A binder at this site must solve two chemical problems at once: covering a cluster of aromatic side chains while accommodating the arginines and aspartate beside them. The mostly helical site belongs to cytochrome c oxidase subunit 6B-like protein new16 from Microascales, and the binder is an antibody Fv. All structures and outcomes described here are computed, and none is measured.

Target sequence: MGLFGSSKEETRREAVRSGSAVPTRSERLLCWAARDAYFACLDANNIVNAHAEAAAAAAKCPAESKEFERDCARQWVKYFKDWRVADDARRKRIEKLEKEGAEPINLAVRPVN

Starting design: VH: EVQLQESGAELMKPGASVKISCKATGYSIGIQSMEWIKQRPGHSLEWIGEINEGLGLTYYNEKVKGKVTFTADASSNTAYMQLSSLTSEDSAVYYCAREYFGDSYWGQGTTLTVSS VL: DIELTQSPATLSVTPGDSVSLSCRASQSVGNKLHWYQQKSHESPRLLIKYASTLMSGIPSRFSGSGSGTDFTLSINSVETEDFGVYFCQQDKSDPLTFGGGTKLDIK

The two are predicted to dock like this:
Amino acid sequence: MGLFGSSKEETRREAVRSGSAVPTRSERLLCWAARDAYFACLDANNIVNAHAEAAAAAAKCPAESKEFERDCARQWVKYFKDWRVADDARRKRIEKLEKEGAEPINLAVRPVN
Amino acid sequence: EVQLQESGAELMKPGASVKISCKATGYSIGIQSMEWIKQRPGHSLEWIGEINEGLGLTYYNEKVKGKVTFTADASSNTAYMQLSSLTSEDSAVYYCAREYFGDSYWGQGTTLTVSS
Amino acid sequence: DIELTQSPATLSVTPGDSVSLSCRASQSVGNKLHWYQQKSHESPRLLIKYASTLMSGIPSRFSGSGSGTDFTLSINSVETEDFGVYFCQQDKSDPLTFGGGTKLDIK
């Protein structure tokens, strides 16, 4: 890779991170792998909300956070962290209803395991 | 355990539209893509495209632009593929699939028959 | 589009024979080449990912080799459950493409 090629690669990475370019399949797969590694690290440290517990997340999962932010678009990083909080809340609501002997409330979705 | 359950077989007339569903269990379509694949009888597999509903992303094979529309409903964890202006060339088995680093899960297939 | 050409189109063999199935790409896909088996009236089943990595639960008589443009799926001592159609698939670039398939038939 010549000098010209290195400059193109750095421009491409920033275009994907900023959201000005749509990532390729390879780039999306790297992003999703980094997301899953970060979430696994958060799980191991009992962190659900990476925004509210930002200091703990940064202390416990620094390498995983770095790779996640490097390989994903910035707005995707935010979306996935937000999704994690929503998903946890949904799961906890379902668990509470099941412990109380109630059938899950008939919204459009039955719980997925 | 990831499972993908597709809607049942369809018999349609030319010119109609059809919507095929794929309900996922074991993962969320809000953070993972769903692939769609077509197989005509006696032919190989053709990639139709990919949807990631939570990210608002769809990727269509150029060969199917204008024919196919992907949608999804995150609350039911279900992806949809609509085919319009049906012709006999659309008669095929349609698969939804989720592939992720060494895992590959496929729906059971939806047979679409388009006849006069 | 990356075209995948499989050969032969059909192999007729007796159980116990060893076979090799070829897949050639129109341009390099690196190791982003995967092998599927499809039996009649079933969904495809992933056998080998990334050219040579055997999936869990797949018998060790299956193996894959190659990189770039030339790839081989080998079955050492074919068994009766192995009959069906085998497809290669690349995910190096969109659109994802599949080979035309090799049908493995009983002689």

Numbering is sequential along each chain and follows no antibody scheme. Binder residues carry the prefix VH or VL, and unprefixed residues belong to the target. Each candidate is made from and compared with the baseline, the best design so far, which is initially the starting design.

## Candidate 1

VH I31->L alters a residue that lies against R35, F80 and W83 and forms a backbone hydrogen bond with R35. It comes with VH S33->I near W32, VH L57->Y at a contact with W76, and VL D94->Y at a salt bridge with R25.

The candidate is a far poorer predicted binder and cannot be placed reliably on the target. Losing the acid opposite R25 may contribute, but its effect cannot be separated from the rest.

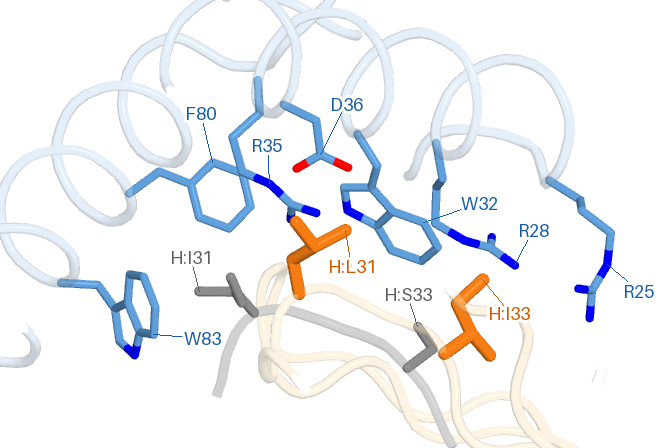
VH I31->L and VH S33->I are overlaid on the baseline pose near W32, R35, F80 and W83, with old side chains gray, new ones orange and target residues blue. Throughout, dashed lines are the polar contacts of just the one model drawn; the discussion ignores those that don't recur across predictions.

## Candidate 2

VH G30->S and VH G54->D replace glycines beside Y79, the first of which hydrogen bonds to it through the backbone. VH Q32->L changes a residue that grazes W32, R35 and D36, and VH L57->M changes one resting on W76.

Together they are computed to be strongly unfavorable. No dependable pose emerges, so contacts cannot explain the result. One possibility is that the loops need backbone conformations that glycine adopts most easily.

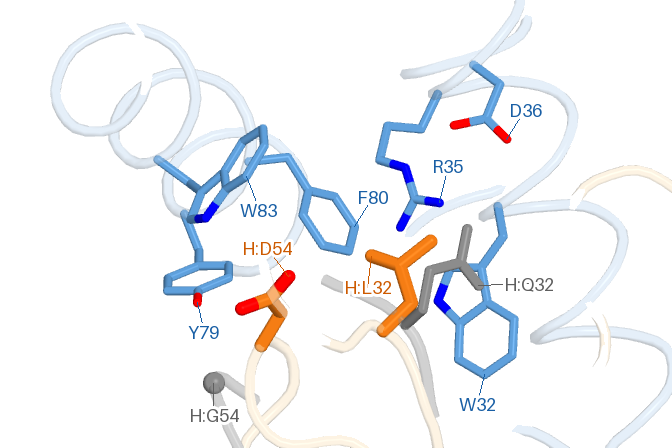
VH Q32->L and VH G54->D are overlaid on the baseline pose with W32, R35, D36 and Y79.

## Candidate 3

VH L57->A trims the side chain touching W76, while VH Y59->R replaces a ring lying against V22 and R28.

This pair is predicted to destabilize the complex severely, leaving its geometry uncertain. Alanine probably covers less of W76, and arginine may be repelled by R28.

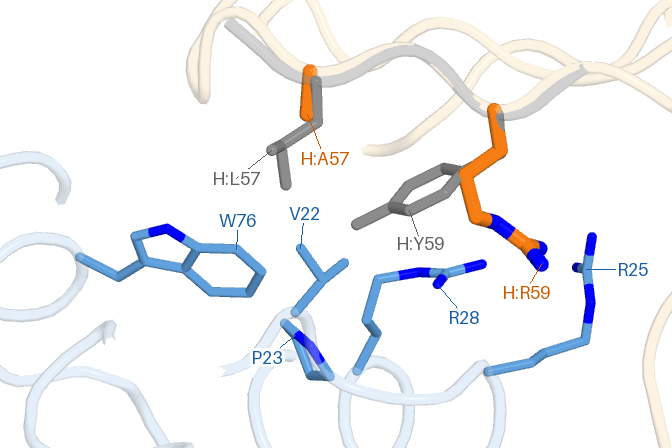
VH Y59->R and VH L57->A are superimposed on the baseline pose near V22, R28 and W76.

## Candidate 4

VH Q32->Y changes the glutamine at the edge of W32, R35 and D36. In CDR-H3, VH Y100->H replaces a tyrosine that contacts W32 and D36 and hydrogen bonds to the latter.

The result is a better predicted binder and becomes the baseline. VH H100 keeps the W32 contact and the D36 hydrogen bond, while VH Y32 only brushes R35. The pose shifts, bringing VH F101 against W32 and VL D94 against R25. The smaller histidine ring may allow a closer fit, although neither mutation is tested alone.

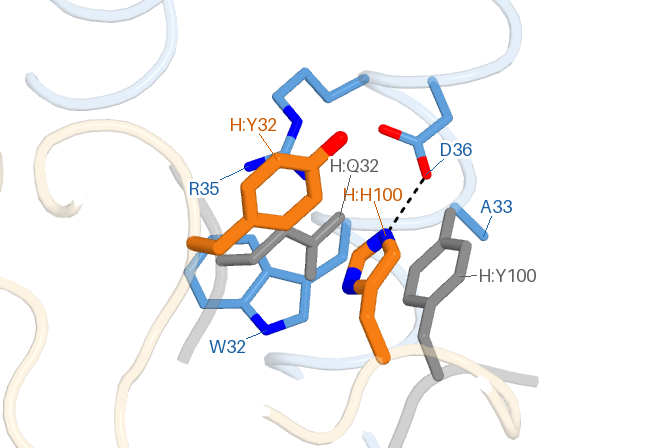
VH Y100->H and VH Q32->Y are shown with W32, A33, R35 and D36.

## Candidate 5

VH E50->D shortens the acid paired with R25 and R28, and VH N52->G removes a side chain that grazes W32. VL D91->E lengthens an acid near R25 and L29, while VL L96->E puts a charge where leucine rests on R25.

The combination is computed to be highly unfavorable. VH D50 keeps its salt bridges and VL E96 adds one to R25, but VL E91 makes no lasting contact. In the shifted pose, VH L55 leaves W32 and F80, and VH Y59 moves from V22 to P23 and T24. Crowding acids together and stripping them of water may cost more than the extra pairing returns.

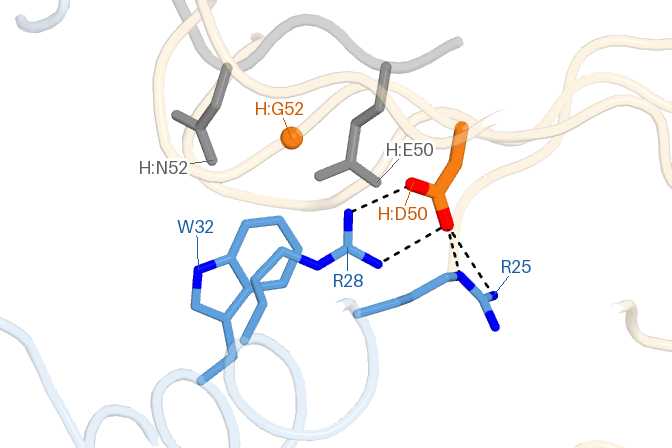
VH E50->D and VH N52->G appear beside R25, R28 and W32.

## Candidate 6

VH L55->E replaces a leucine nestled among W32, W76, Y79 and F80. It is joined by VH S33->A near W32, VH Y59->K against V22 and R28, and VH F101->Y against L29, W32 and A33.

A much poorer predicted binder results, with no well-defined pose. Placing a carboxylate within the aromatic cluster is a plausible cause, since those rings offer little to replace its hydration.

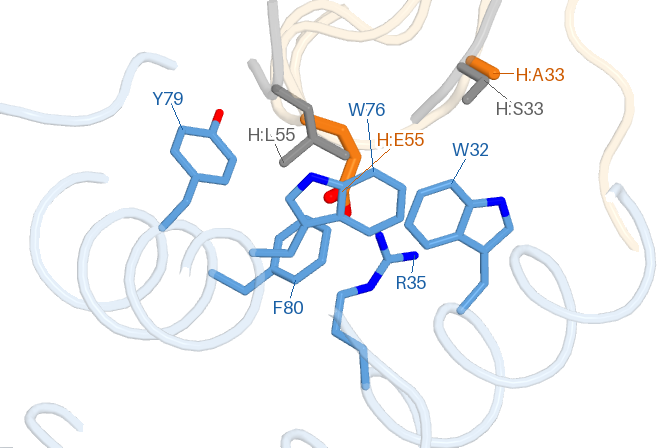
VH L55->E and VH S33->A are overlaid on the baseline pose among W32, W76, Y79 and F80.

## Candidate 7

VH S33->G removes a small side chain near W32. VL D94->P replaces an aspartate that now lies against R25 and forms salt bridges with R25 and R28.

These mutations are predicted to destabilize the complex greatly, and no reliable placement is found. Proline cannot pair with arginine, and either substitution could also change the shape of its loop.

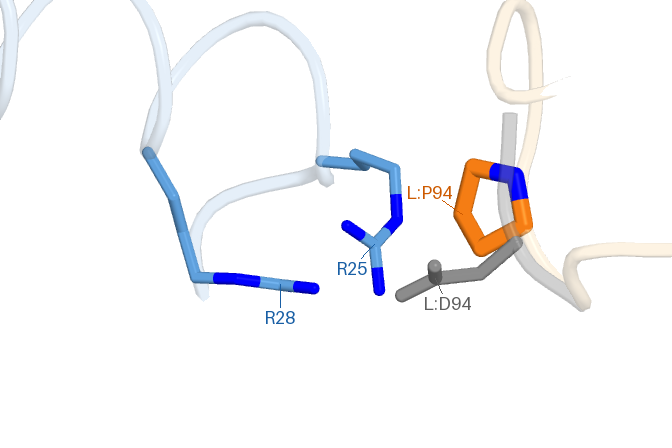
VL D94->P is superimposed on the baseline pose beside R25 and R28.

## Candidate 8

VH G30->L adds a side chain where the backbone bonds to Y79, and VH N52->F enlarges a residue that grazes W32. Alongside them are VH S104->A, at a position with no lasting target contact, and VL K32->M, at the margin of L29.

The set is computed to be favorable, and all of it enters the baseline. VH L30 keeps the backbone bond and reaches W83, while VH F52 settles against W32 and F80. VH A104 stays clear of the target, and VL M32 only skims S26 and L29. VH I31 loses its packing against R35, as does VH Y59 against V22. Fuller coverage of the aromatic cluster is the likely benefit, though no mutation is isolated.

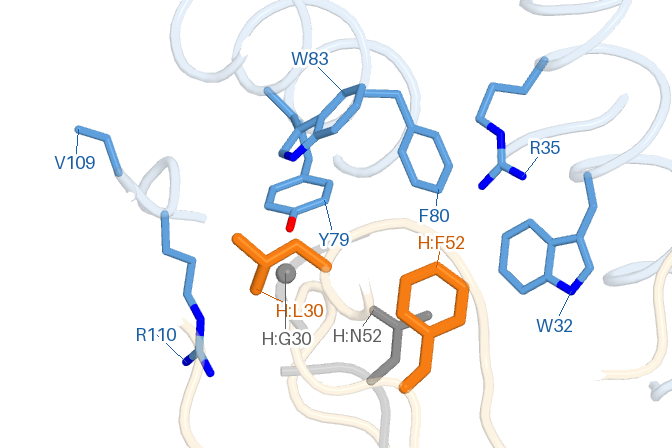
VH G30->L and VH N52->F are shown with W32, Y79, F80 and W83.

## Candidate 9

VH E50->S removes an acid paired with R25 and R28. VH L55->V shortens the leucine touching W32, W76, Y79 and F80.

Predicted binding is essentially unchanged, and the baseline stays. VH S50 makes no lasting contact, VH E35 loses its salt bridge to R25, and VH V55 retains W76, Y79 and F80. The lost salt bridges may be worth little on balance, unless the valine offsets their loss.

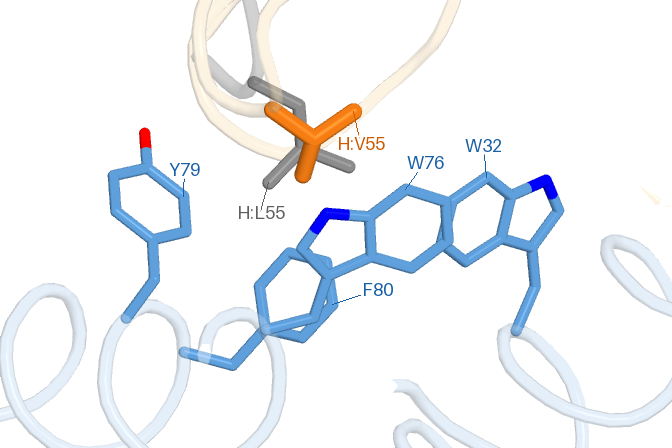
VH L55->V appears among W32, W76, Y79 and F80.

## Candidate 10

VH I31->M changes the residue that contacts F80 and W83 and bonds through its backbone to R35. VL D94->L replaces an acid paired with R25 and R28.

This candidate is a far poorer predicted binder. VH M31 keeps the earlier contacts and adds packing against R35 and F39. VL L94 rests on R25 without pairing with it, and VL D91 gains a salt bridge there. The added contacts may fail to compensate for the missing aspartate, or flexible methionine may fit less well than isoleucine.

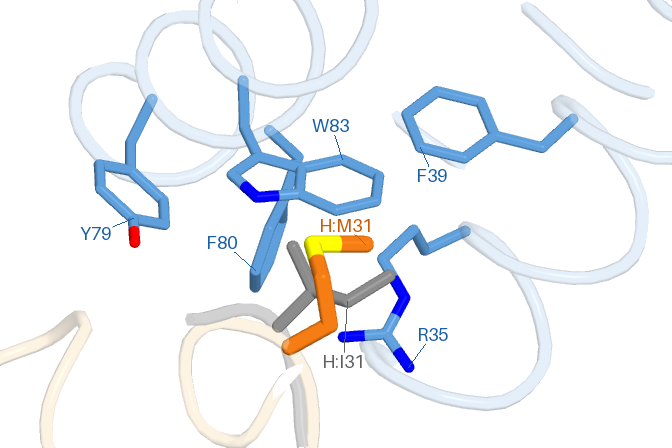
VH I31->M is shown with R35, F39, F80 and W83.

## Candidate 11

VH Y32->W enlarges a ring bordering R35 and D36, and VH F101->E puts an acid at the contact with L29, W32 and A33. VL D94->G removes the side chain paired with R25 and R28, and VL L96->G removes one lying against R25.

The computed effect is strongly unfavorable, with no trustworthy pose. A charge facing a nonpolar patch and the loss of support around R25 are both plausible causes.

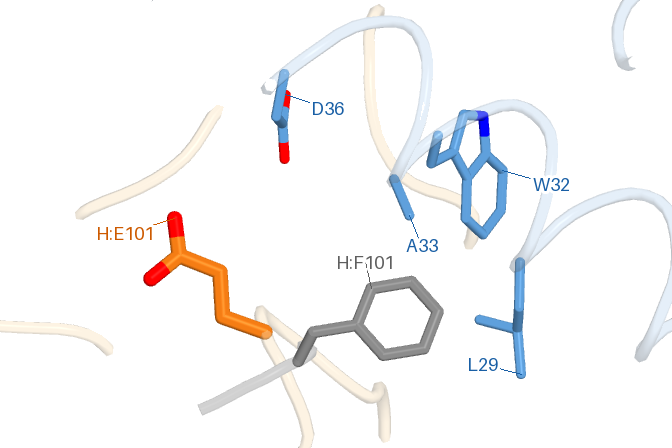
VH F101->E appears beside L29, W32, A33 and D36.

## Candidate 12

VH E50->Q and VL D94->W neutralize acids paired with R25 and R28. VH E53->W replaces a residue that makes a salt bridge and a backbone hydrogen bond with R110, and VH L55->M alters the contact with W32, W76, Y79 and F80.

The mutations are predicted to destabilize the complex sharply, and the binding mode is unresolved. Removing this much negative charge while adding bulky rings probably spoils the match to the arginines.

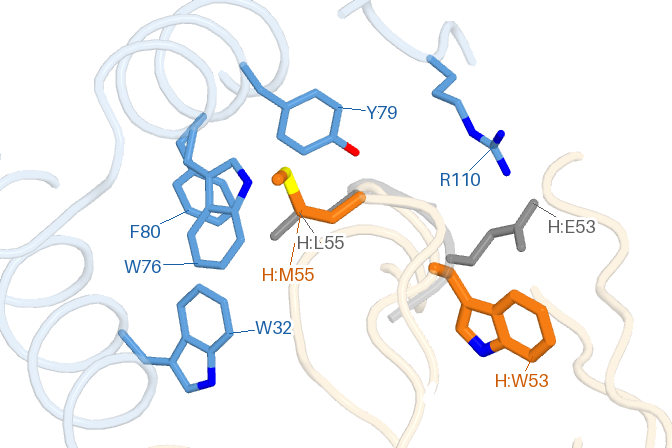
VH L55->M and VH E53->W are overlaid on the baseline pose with W76, Y79, F80 and R110.

## Candidate 13

VH S33->F places a ring where serine now has no lasting target contact. VH F101->L changes the side chain covering L29, W32 and A33.

The pair is predicted to stabilize the complex and is carried forward as the baseline. VH F33 lies against R28 and W32, while VH L101 preserves the contacts at its position. VH E35 loses its salt bridge to R25, and VH L55 leaves W32 and F80. An aromatic face suits both arginine and tryptophan, so the new packing may outweigh these losses, although the leucine could also contribute.

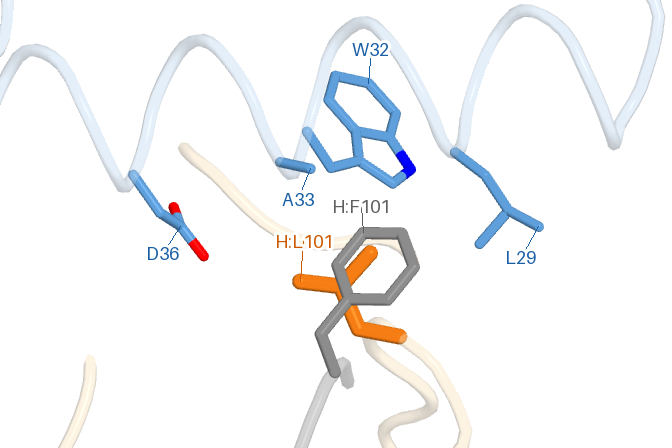
VH F101->L is shown with L29, W32, A33 and D36.

## Candidate 14

VH Y32->I and VL K92->Y alter peripheral residues, the first grazing R35 and the second R25 and S26.

The candidate is a poorer predicted binder. VH I32 reaches W32, while VL Y92 makes no lasting contact. As the pose shifts, VH E35 pairs with R25, and VH E99 pairs with R28 and hydrogen bonds to W32. However, VH H100 no longer rests on W32, a loss that may outweigh the polar gains.

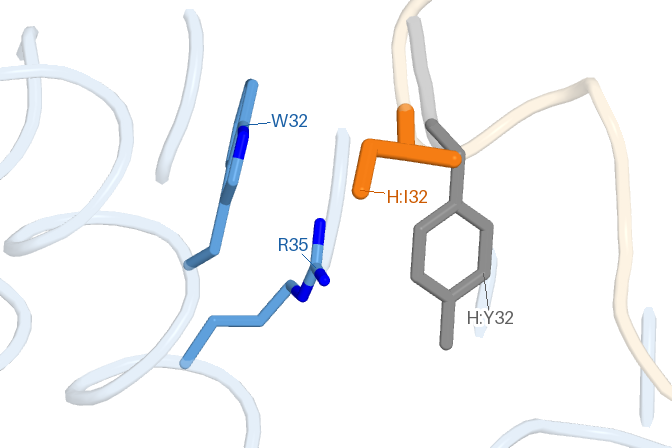
VH Y32->I appears beside W32 and R35.

## Candidate 15

VH F52->V shrinks the residue against W32 and F80. VH G54->Y adds a ring near Y79, VH L55->F adds one at the contact with W76 and Y79, and VL Y50->H changes a residue that brushes L29.

This set is computed to be very unfavorable. VH Y54 meets Y79 and VH F55 spans W32, W76, Y79 and F80, but VH V52 and VL H50 are disengaged. The pose moves, breaking the VH L30 backbone bond to Y79 and the VH L101 contact with W32. Aromatic bulk therefore seems useful only where it preserves the surrounding fit.

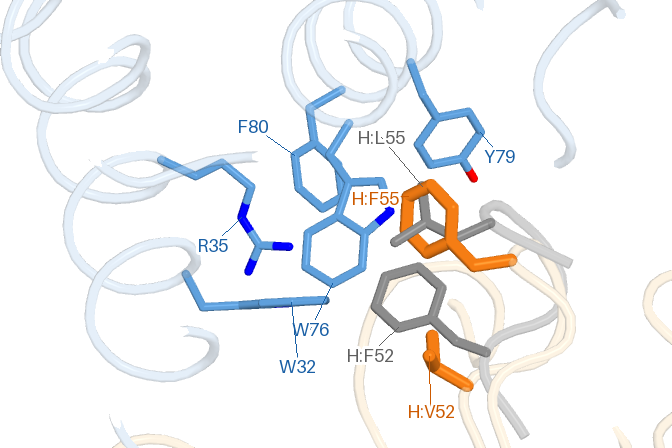
VH L55->F and VH F52->V are shown among W32, W76, Y79 and F80.

## Candidate 16

VH H100->V replaces the histidine that touches W32 and hydrogen bonds to D36. VH L101->W enlarges the residue against L29, W32 and A33.

The change is predicted to destabilize the complex. VH W101 keeps the same partners, but VH V100 only grazes L29. The shifted pose pairs VH E35 with R25 and VH E99 with R28, and brings VH F52 onto Y79. These gains apparently do not replace the histidine's packing and hydrogen bond.

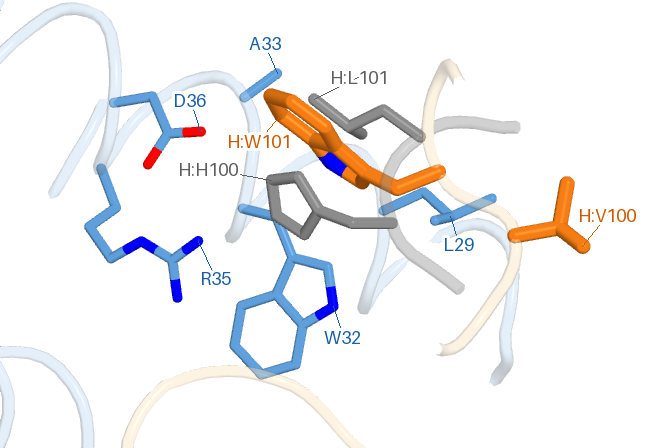
VH L101->W and VH H100->V appear with L29, W32, A33 and D36.

## The resulting interface

Candidate 13 is the best design overall and a far better predicted binder than the start. It combines the mutations of candidates 4, 8 and 13.

Final design: VH: EVQLQESGAELMKPGASVKISCKATGYSILIYFMEWIKQRPGHSLEWIGEIFEGLGLTYYNEKVKGKVTFTADASSNTAYMQLSSLTSEDSAVYYCAREHLGDAYWGQGTTLTVSS VL: DIELTQSPATLSVTPGDSVSLSCRASQSVGNMLHWYQQKSHESPRLLIKYASTLMSGIPSRFSGSGSGTDFTLSINSVETEDFGVYFCQQDKSDPLTFGGGTKLDIK

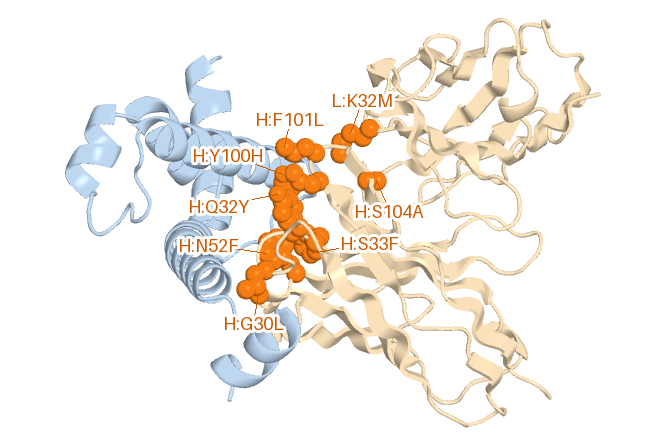
The whole final complex is shown with the target pale blue, the binder pale orange and side chains that differ from the start as orange spheres.

The predictions favor broad nonpolar coverage of this target's helices. Aliphatic side chains serve at VH L30 and VH I31 against W83, at VH L55 and VH L57 against W76, and at VH L101 against L29, W32 and A33. The rings of VH F33 and VH F52 share W32 and extend to R28 and F80, respectively. Because mutations always come in groups, these individual roles remain inferences.

The favored polar contacts are the CDR-H1 backbone bonds to Y79 and R35, a hydrogen-bonding ring at VH H100 facing D36, and an acid at VL D94 that meets R25 alongside nonpolar VL L96. VH E50 also pairs with R25 and R28 but appears more dispensable. The predictions argue against replacing VL D94, putting charges at the nonpolar contacts, and gaining bulk or salt bridges at the expense of the established fit on W32, D36 and Y79.